# Reading a minibinder interface on a DUF1707 domain-containing protein

A tyrosine sits in a loop of the target, a DUF1707 domain-containing protein, offering an aromatic face for packing and a hydroxyl for hydrogen bonding. Nearby are histidines and several strands rich in lysine. Our binder is a 73-residue minibinder. Every structure here, and every gain, loss or tie, is computed rather than measured.

Target sequence: MSNDLPDLRASHVDRDRVVDTLRVAAGDGRLDAEELDMRLERALSAKTLSELAELTTDLPSAPAAQGKDVLVVEQHGGKFVREGRWTVPARIELRTQECRVTLDFTHAVITSDVLRIETDMTHGKLVFVGSPDFTMDTDGLNLTYSKLKLRPKRTAAEPRLRVELVGKLLHAKVVERRK

Starting binder: GEEEEFFEEFKELMKRILKIWREPDDDSPEDIIEDVYPFYLYFRDKLKKKSDDDEFVERIAERLKKAIEEYLQ

Predicted complex (target, then binder):
Amino acid sequence: MSNDLPDLRASHVDRDRVVDTLRVAAGDGRLDAEELDMRLERALSAKTLSELAELTTDLPSAPAAQGKDVLVVEQHGGKFVREGRWTVPARIELRTQECRVTLDFTHAVITSDVLRIETDMTHGKLVFVGSPDFTMDTDGLNLTYSKLKLRPKRTAAEPRLRVELVGKLLHAKVVERRK
Amino acid sequence: GEEEEFFEEFKELMKRILKIWREPDDDSPEDIIEDVYPFYLYFRDKLKKKSDDDEFVERIAERLKKAIEEYLQ
């Protein structure tokens, strides 16, 4: 076994995060246009997480940047809605009880190819709207007295978004609706 | 008694959750039955955990089904 293990390979999401960090840094005046272009080219050709990390080591990493990639919904009762021209994060964490959560993608800004939704939902409902060309991967869900009413998997070659649903559902319903 | 408290718990839970689950334009009668079935299973399994008496469990299960029918009216 070699002592020199290869780095983890970068995903599209990893690359997009670096690209966003670089563009913010340019907007803040930390990078000029020439350096921004150079680092963007390197980010698009990077194959490993180490190569991507090198591009942002001298730039600030704020807690809000990590918060921008994650939407956390912690709610008891009522409704939570995302609709209109909202930016879809890389990850959504649902920690809800007796809550109806609606994610309407009809006009959403989709900046990544994967959305991971981590559920801890009890006595509630999760509604997807406007997702005709999404793939929904539910293999990671632990269902307890819960129901999924989703469209069958599509065999589209390039879906707009791959949604990974994982976590736990107790007395919860997940449904996909047309607009 | 204890049995009546069990049925009141079932009815209250079912009503609260189905209000969250159902839409005015969502459901055929068959969809509504499918939505209610998980609540029936939860309470039946809860009952089986409390009692080894098969006759008692079966009687209470029939009461659960009847409560569901009353809700659907």

That tyrosine is the target's Y145. Helix 2 of the binder lies against it and reaches H171, K147, K149 and K173. Helix 1 meets E98, R100, H123 and G124, and the loop between the helices faces K125 and R177. Throughout, residues numbered up to 73 are the binder's, and higher numbers are the target's. Each step mutates the running best, initially the starting binder.

## Step 1: I17L

Per the model, binding after I17L moves downward relative to the running best. Both side chains pack on the target's H123 from helix 1, but leucine branches farther from the backbone. The binder's W21 trades packing on K173 for K125, and D26 gains a salt bridge to R177. These shifts do not clearly explain the loss. I17 stays.

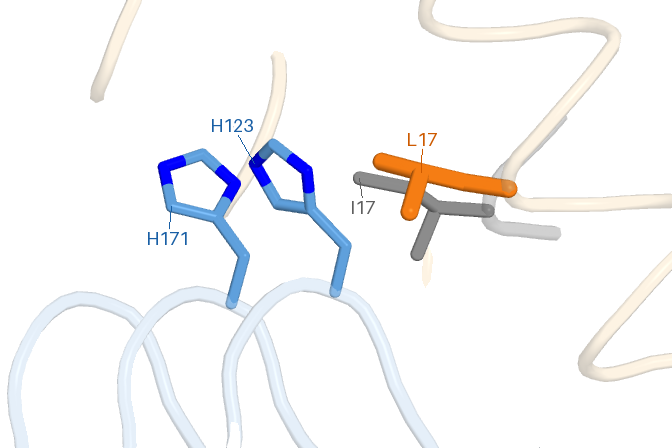
I17L near H123 and H171, with the old side chain gray, the new one orange and target residues blue. These views use one predicted model apiece and draw its polar contacts as dashes; the description keeps to bonds found in a majority of the models.

## Step 2: Y42F

Y42F likely gives a better binder than the running best. Removing the hydroxyl from this helix 2 ring preserves its packing on the target's Y145 and H171, while the binder's P38 gains contact with K147. The ring, we infer, does the main work here. F42 is carried forward.

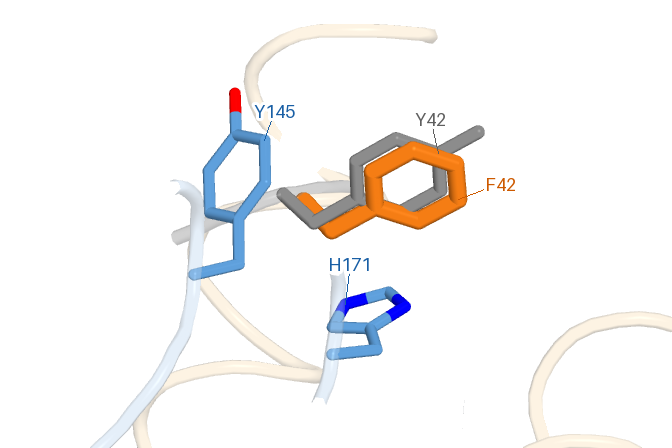
Y42F beside the target's Y145 and H171.

## Step 3: I17V and F42Y

Carrying I17V and F42Y, the binder forms a predicted interaction stronger than that of the running best. V17 still touches the target's H123, and the restored Y42 still packs on Y145 and H171. The design now differs from the start only by I17V, so valine earns the credit. Perhaps its smaller side chain fits more easily against the histidine. Both mutations are kept.

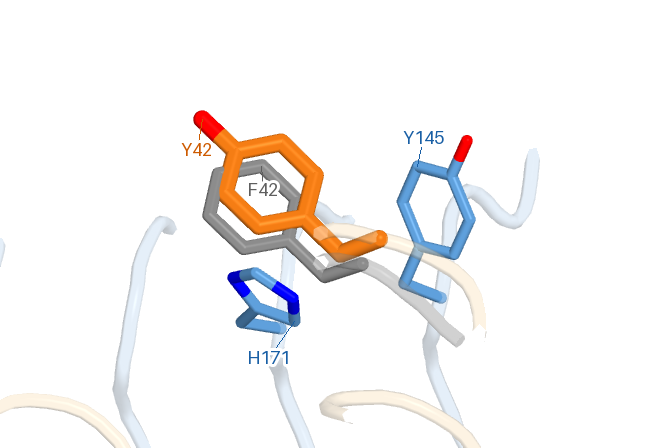
F42Y beside the target's Y145 and H171.

## Step 4: I20M and P38I

With I20M and P38I, modelled binding moves upward. In helix 1, flexible M20 retains isoleucine's packing on E98, R100 and G124, adds C99 and K125, and switches its backbone hydrogen bond from R100 to K125. In helix 2, I38 packs on K147 as well as Y145, and replacing proline restores a backbone NH.

The binder's W21 and R22 gain backbone hydrogen bonds to K173 and K125, V17 shifts from H123 to H171, and E23 loses its salt bridge to R100. Either mutation could drive the gain, and both are carried forward.

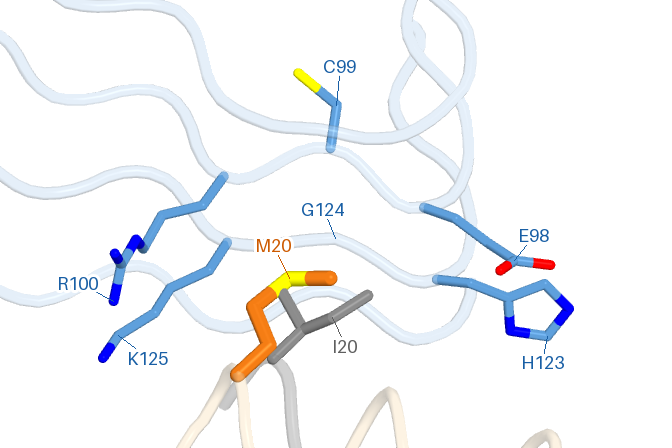
I20M among the target's E98, C99, R100, H123, G124 and K125.

## Step 5: E23Q and D31E

E23Q with D31E likely makes a poorer binder than the running best. In the loop, E23 forms salt bridges with the target's K125 and R177; neutral glutamine only packs against them. In helix 2, the longer E31 keeps the salt bridge to K149 but loses D31's salt bridge and backbone hydrogen bond to K147. Lost charge pairing is a plausible cause, though we cannot divide the blame. Neither is kept.

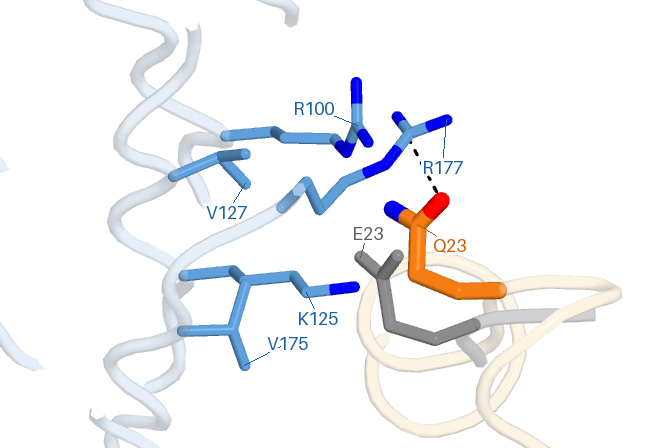
E23Q with the target's R100, K125, V127, V175 and R177.

## Step 6: E23D and E34W

The interaction computed for E23D with E34W is weaker than that of the running best. D23 keeps the charge and pairs with R100 and R177, but the shorter side chain gives up K125 and V175. In helix 2, tryptophan replaces E34's salt bridge to K147 with only a glancing contact. This pair alone cannot tell us which change matters, and both are dropped.

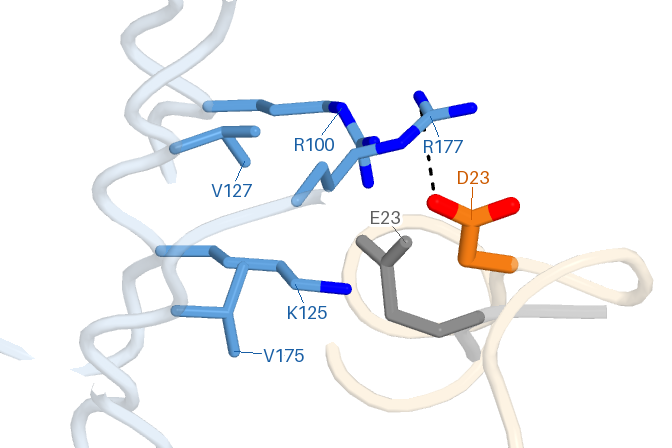
E23D with the target's R100, K125, V127, V175 and R177.

## Step 7: R16A and E23L

Per the model, binding after R16A and E23L falls sharply. Alanine cannot replace the salt bridge from R16, in helix 1, to the target's E98. L23 packs on K125 and V127 but has no charge to offer K125 or R177. Backbone hydrogen bonds from M20, W21 and R22 to the target's lysines also disappear. Removing charged anchors on both sides of this segment may unsettle it. The running best stands.

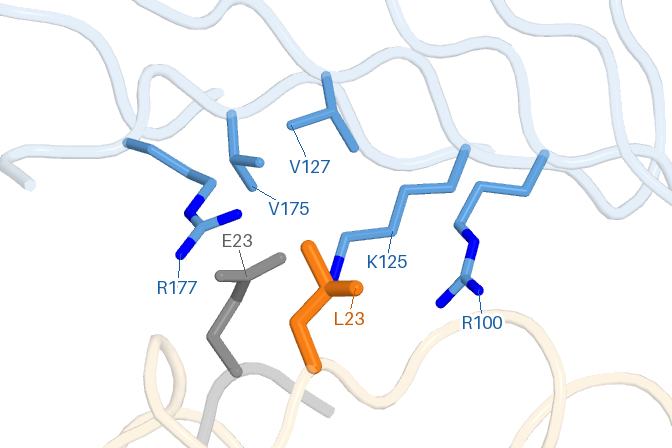
E23L with the target's R100, K125, V127, V175 and R177.

## Step 8: E34W

E34W alone likely yields a far poorer binder. The indole packs on the target's K147 but cannot form glutamate's salt bridge, and the binder's M20 loses its hold on K125. We infer that K147 favors a carboxylate over bulk here. This mutation could account for the loss in step 6, so that step is no evidence against E23D. E34 stays.

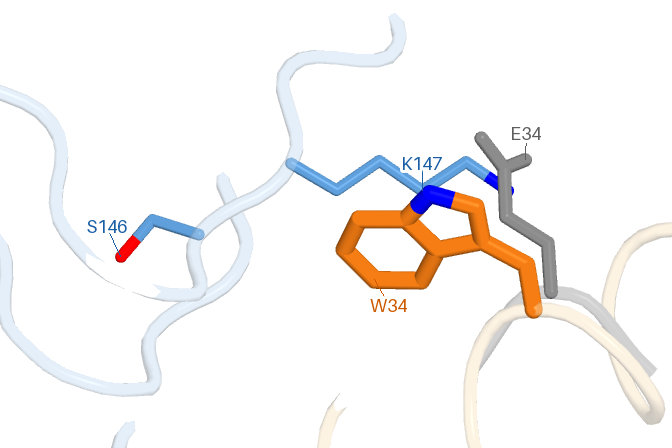
E34W beside the target's S146 and K147.

## Step 9: F39Y and D45E

Carrying F39Y and D45E, the binder has a predicted interaction that about matches the running best's. Both lie in helix 2. Y39 packs on the target's H171 as phenylalanine does. E45 still packs on Y145 but loses aspartate's hydrogen bond to it, while D26 gains a salt bridge to K149. Small changes may offset one another. Neither mutation is adopted.

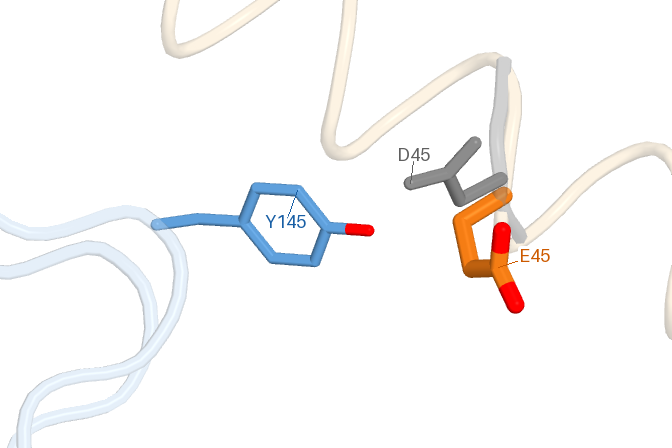
D45E beside the target's Y145.

## Step 10: D25E

After D25E, modelled binding moves neither up nor down. Neither acid makes steady contact with the target from this loop position, which probably explains the tolerance. The binder's R22 comes near the like-charged K173 and V17 loses contact with H171, at no evident cost. D25 remains.

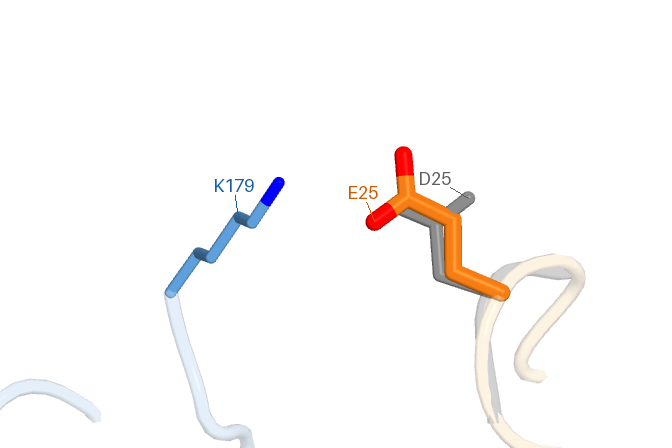
D25E with the target's K179.

## Step 11: R22L

R22L is likely on par with the running best. This loop residue loses its backbone hydrogen bond to K125, and leucine finds no steady partner. Meanwhile, the binder's E23 and D26 gain salt bridges to R100 and R177 respectively, which may compensate. The arginine side chain appears dispensable, but with no gain R22 stays.

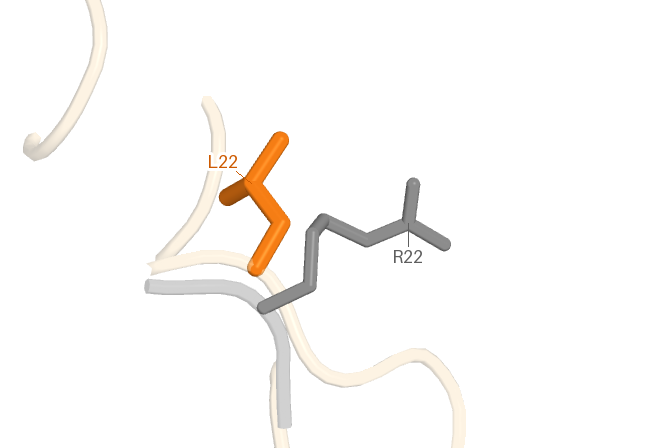
R22L, with no target residue close enough to be drawn.

## Step 12: W21Q and D27Y

With W21Q and D27Y, the predicted interaction is much weaker than that of the running best. W21, in helix 1, lies against the target's H171, A172 and K173 and hydrogen bonds to the G124 backbone. Glutamine keeps that bond and adds one to H171, but loses the packing on H171 and A172.

In the loop, tyrosine gives up D27's salt bridges to K149 and K173 and merely grazes K173. Lost ring surface and lost charge could each be costly. Both mutations are discarded.

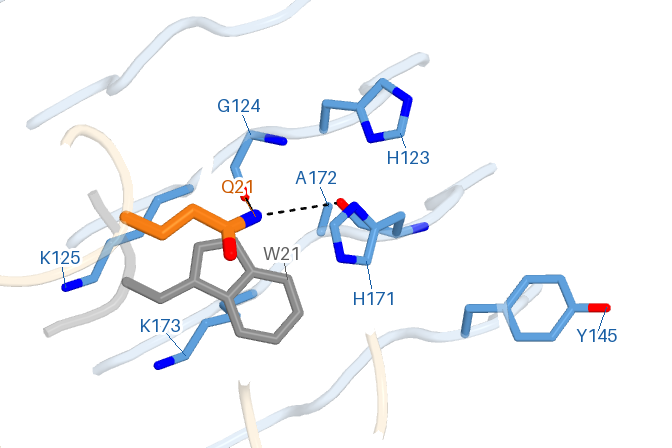
W21Q among the target's H123, G124, K125, Y145, H171, A172 and K173.

## Step 13: V17N

Per the model, V17N moves binding downward. Asparagine touches both H123 and H171, where valine touches only H171, so more contact need not help. Its amide gains no hydrogen bond to the target and may be costly to bury. Together with steps 1 and 3, this suggests that position 17 suits a small nonpolar side chain. V17 stays.

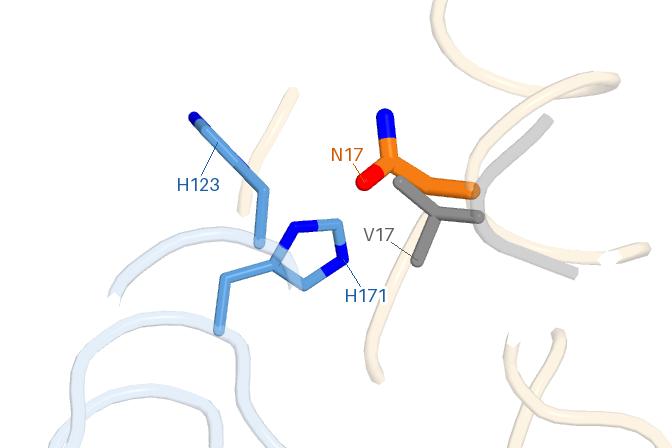
V17N near the target's H123 and H171.

## Step 14: F39Y

F39Y alone likely binds about as well as the running best. Either ring packs on the target's H171, and the added hydroxyl finds no partner on the target. Read with step 9, this suggests that D45E is also roughly neutral. F39 is retained.

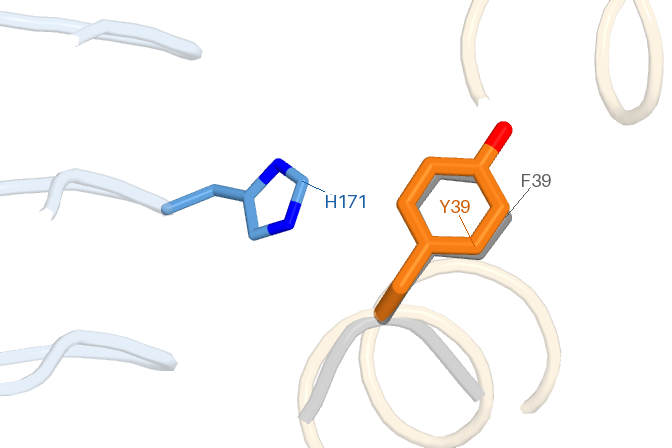
F39Y beside the target's H171.

## Step 15: V36A and F39Q

Carrying V36A and F39Q, the binder forms a computed interaction stronger than that of the running best. Position 36, in helix 2, makes no steady target contact before or after. Q39 keeps the packing on H171 and adds a hydrogen bond to it, which neither aromatic residue makes.

The binder's V17 regains H123 and Y42 packs on H171, though Y42 loses a hydrogen bond to H123 and D31 loses one to K147. The new bond at position 39 is a tempting explanation, but alanine could help the helix form or settle. Both mutations are carried forward.

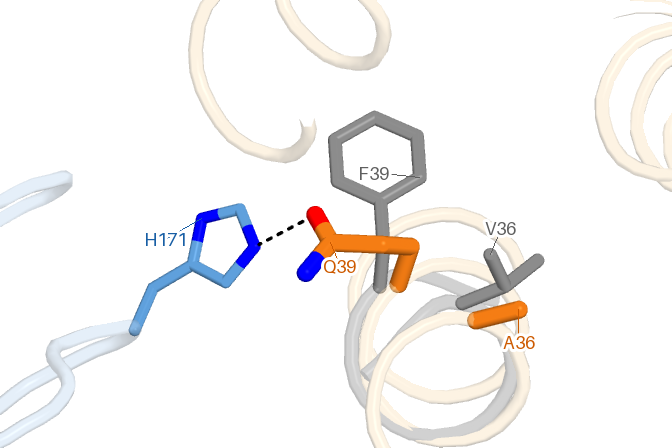
F39Q and V36A with the target's H171.

## Step 16: D25E and D26E

With D25E and D26E, predicted binding stays about level. E25 again has no steady partner. E26 keeps the backbone hydrogen bond to K149, packs on R177 and R178, and hydrogen bonds to the R178 backbone. The contacts do not explain why this extra reach brings no gain. Neither mutation is kept.

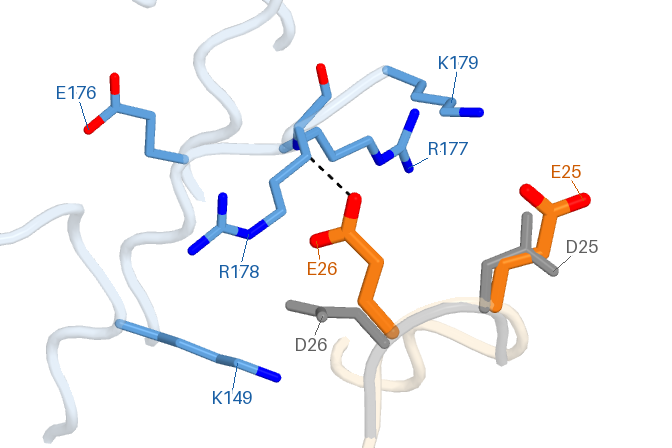
D26E and D25E near the target's K149, E176, R177, R178 and K179.

## The final design

The overall best is the design from step 15, carrying I17V, I20M, V36A, P38I and F39Q. It is predicted to bind far better than the start, and its interface is modelled with confidence.

Final binder: GEEEEFFEEFKELMKRVLKMWREPDDDSPEDIIEDAYIQYLYFRDKLKKKSDDDEFVERIAERLKKAIEEYLQ

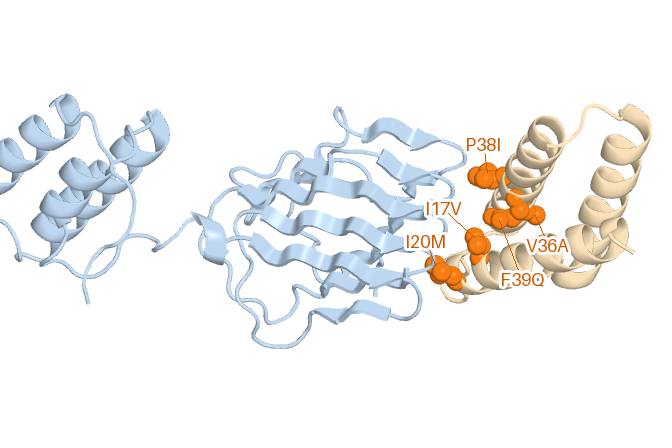
The final complex, with the target pale blue, the binder pale orange and side chains that differ from the start as orange spheres.

## What this target wants

The predictions favor close packing flanked by complementary charges. On helix 1, that means small, nonpolar V17 against the target's H123 and H171, flexible M20 reaching from E98 to K125, and broad W21 against H171, A172 and K173. On helix 2, they favor I38 and an aromatic residue at 42 against Y145, with Q39 hydrogen bonding to H171. The evidence for M20, W21, I38 and Q39 comes from paired mutations.

Around this packing, the favored design places acids at binder positions 23, 27, 31, 34 and 35 against the target's K125, R177, K147, K149 and K173, while R16 pairs with E98. Among these, the case for E34 is the most direct. Positions 22, 25, 26 and 45 tolerate the substitutions tried.

The predictions argue against leucine or asparagine at 17, against trading salt bridges for neutral or bulky side chains, and against assuming that an added contact improves a design.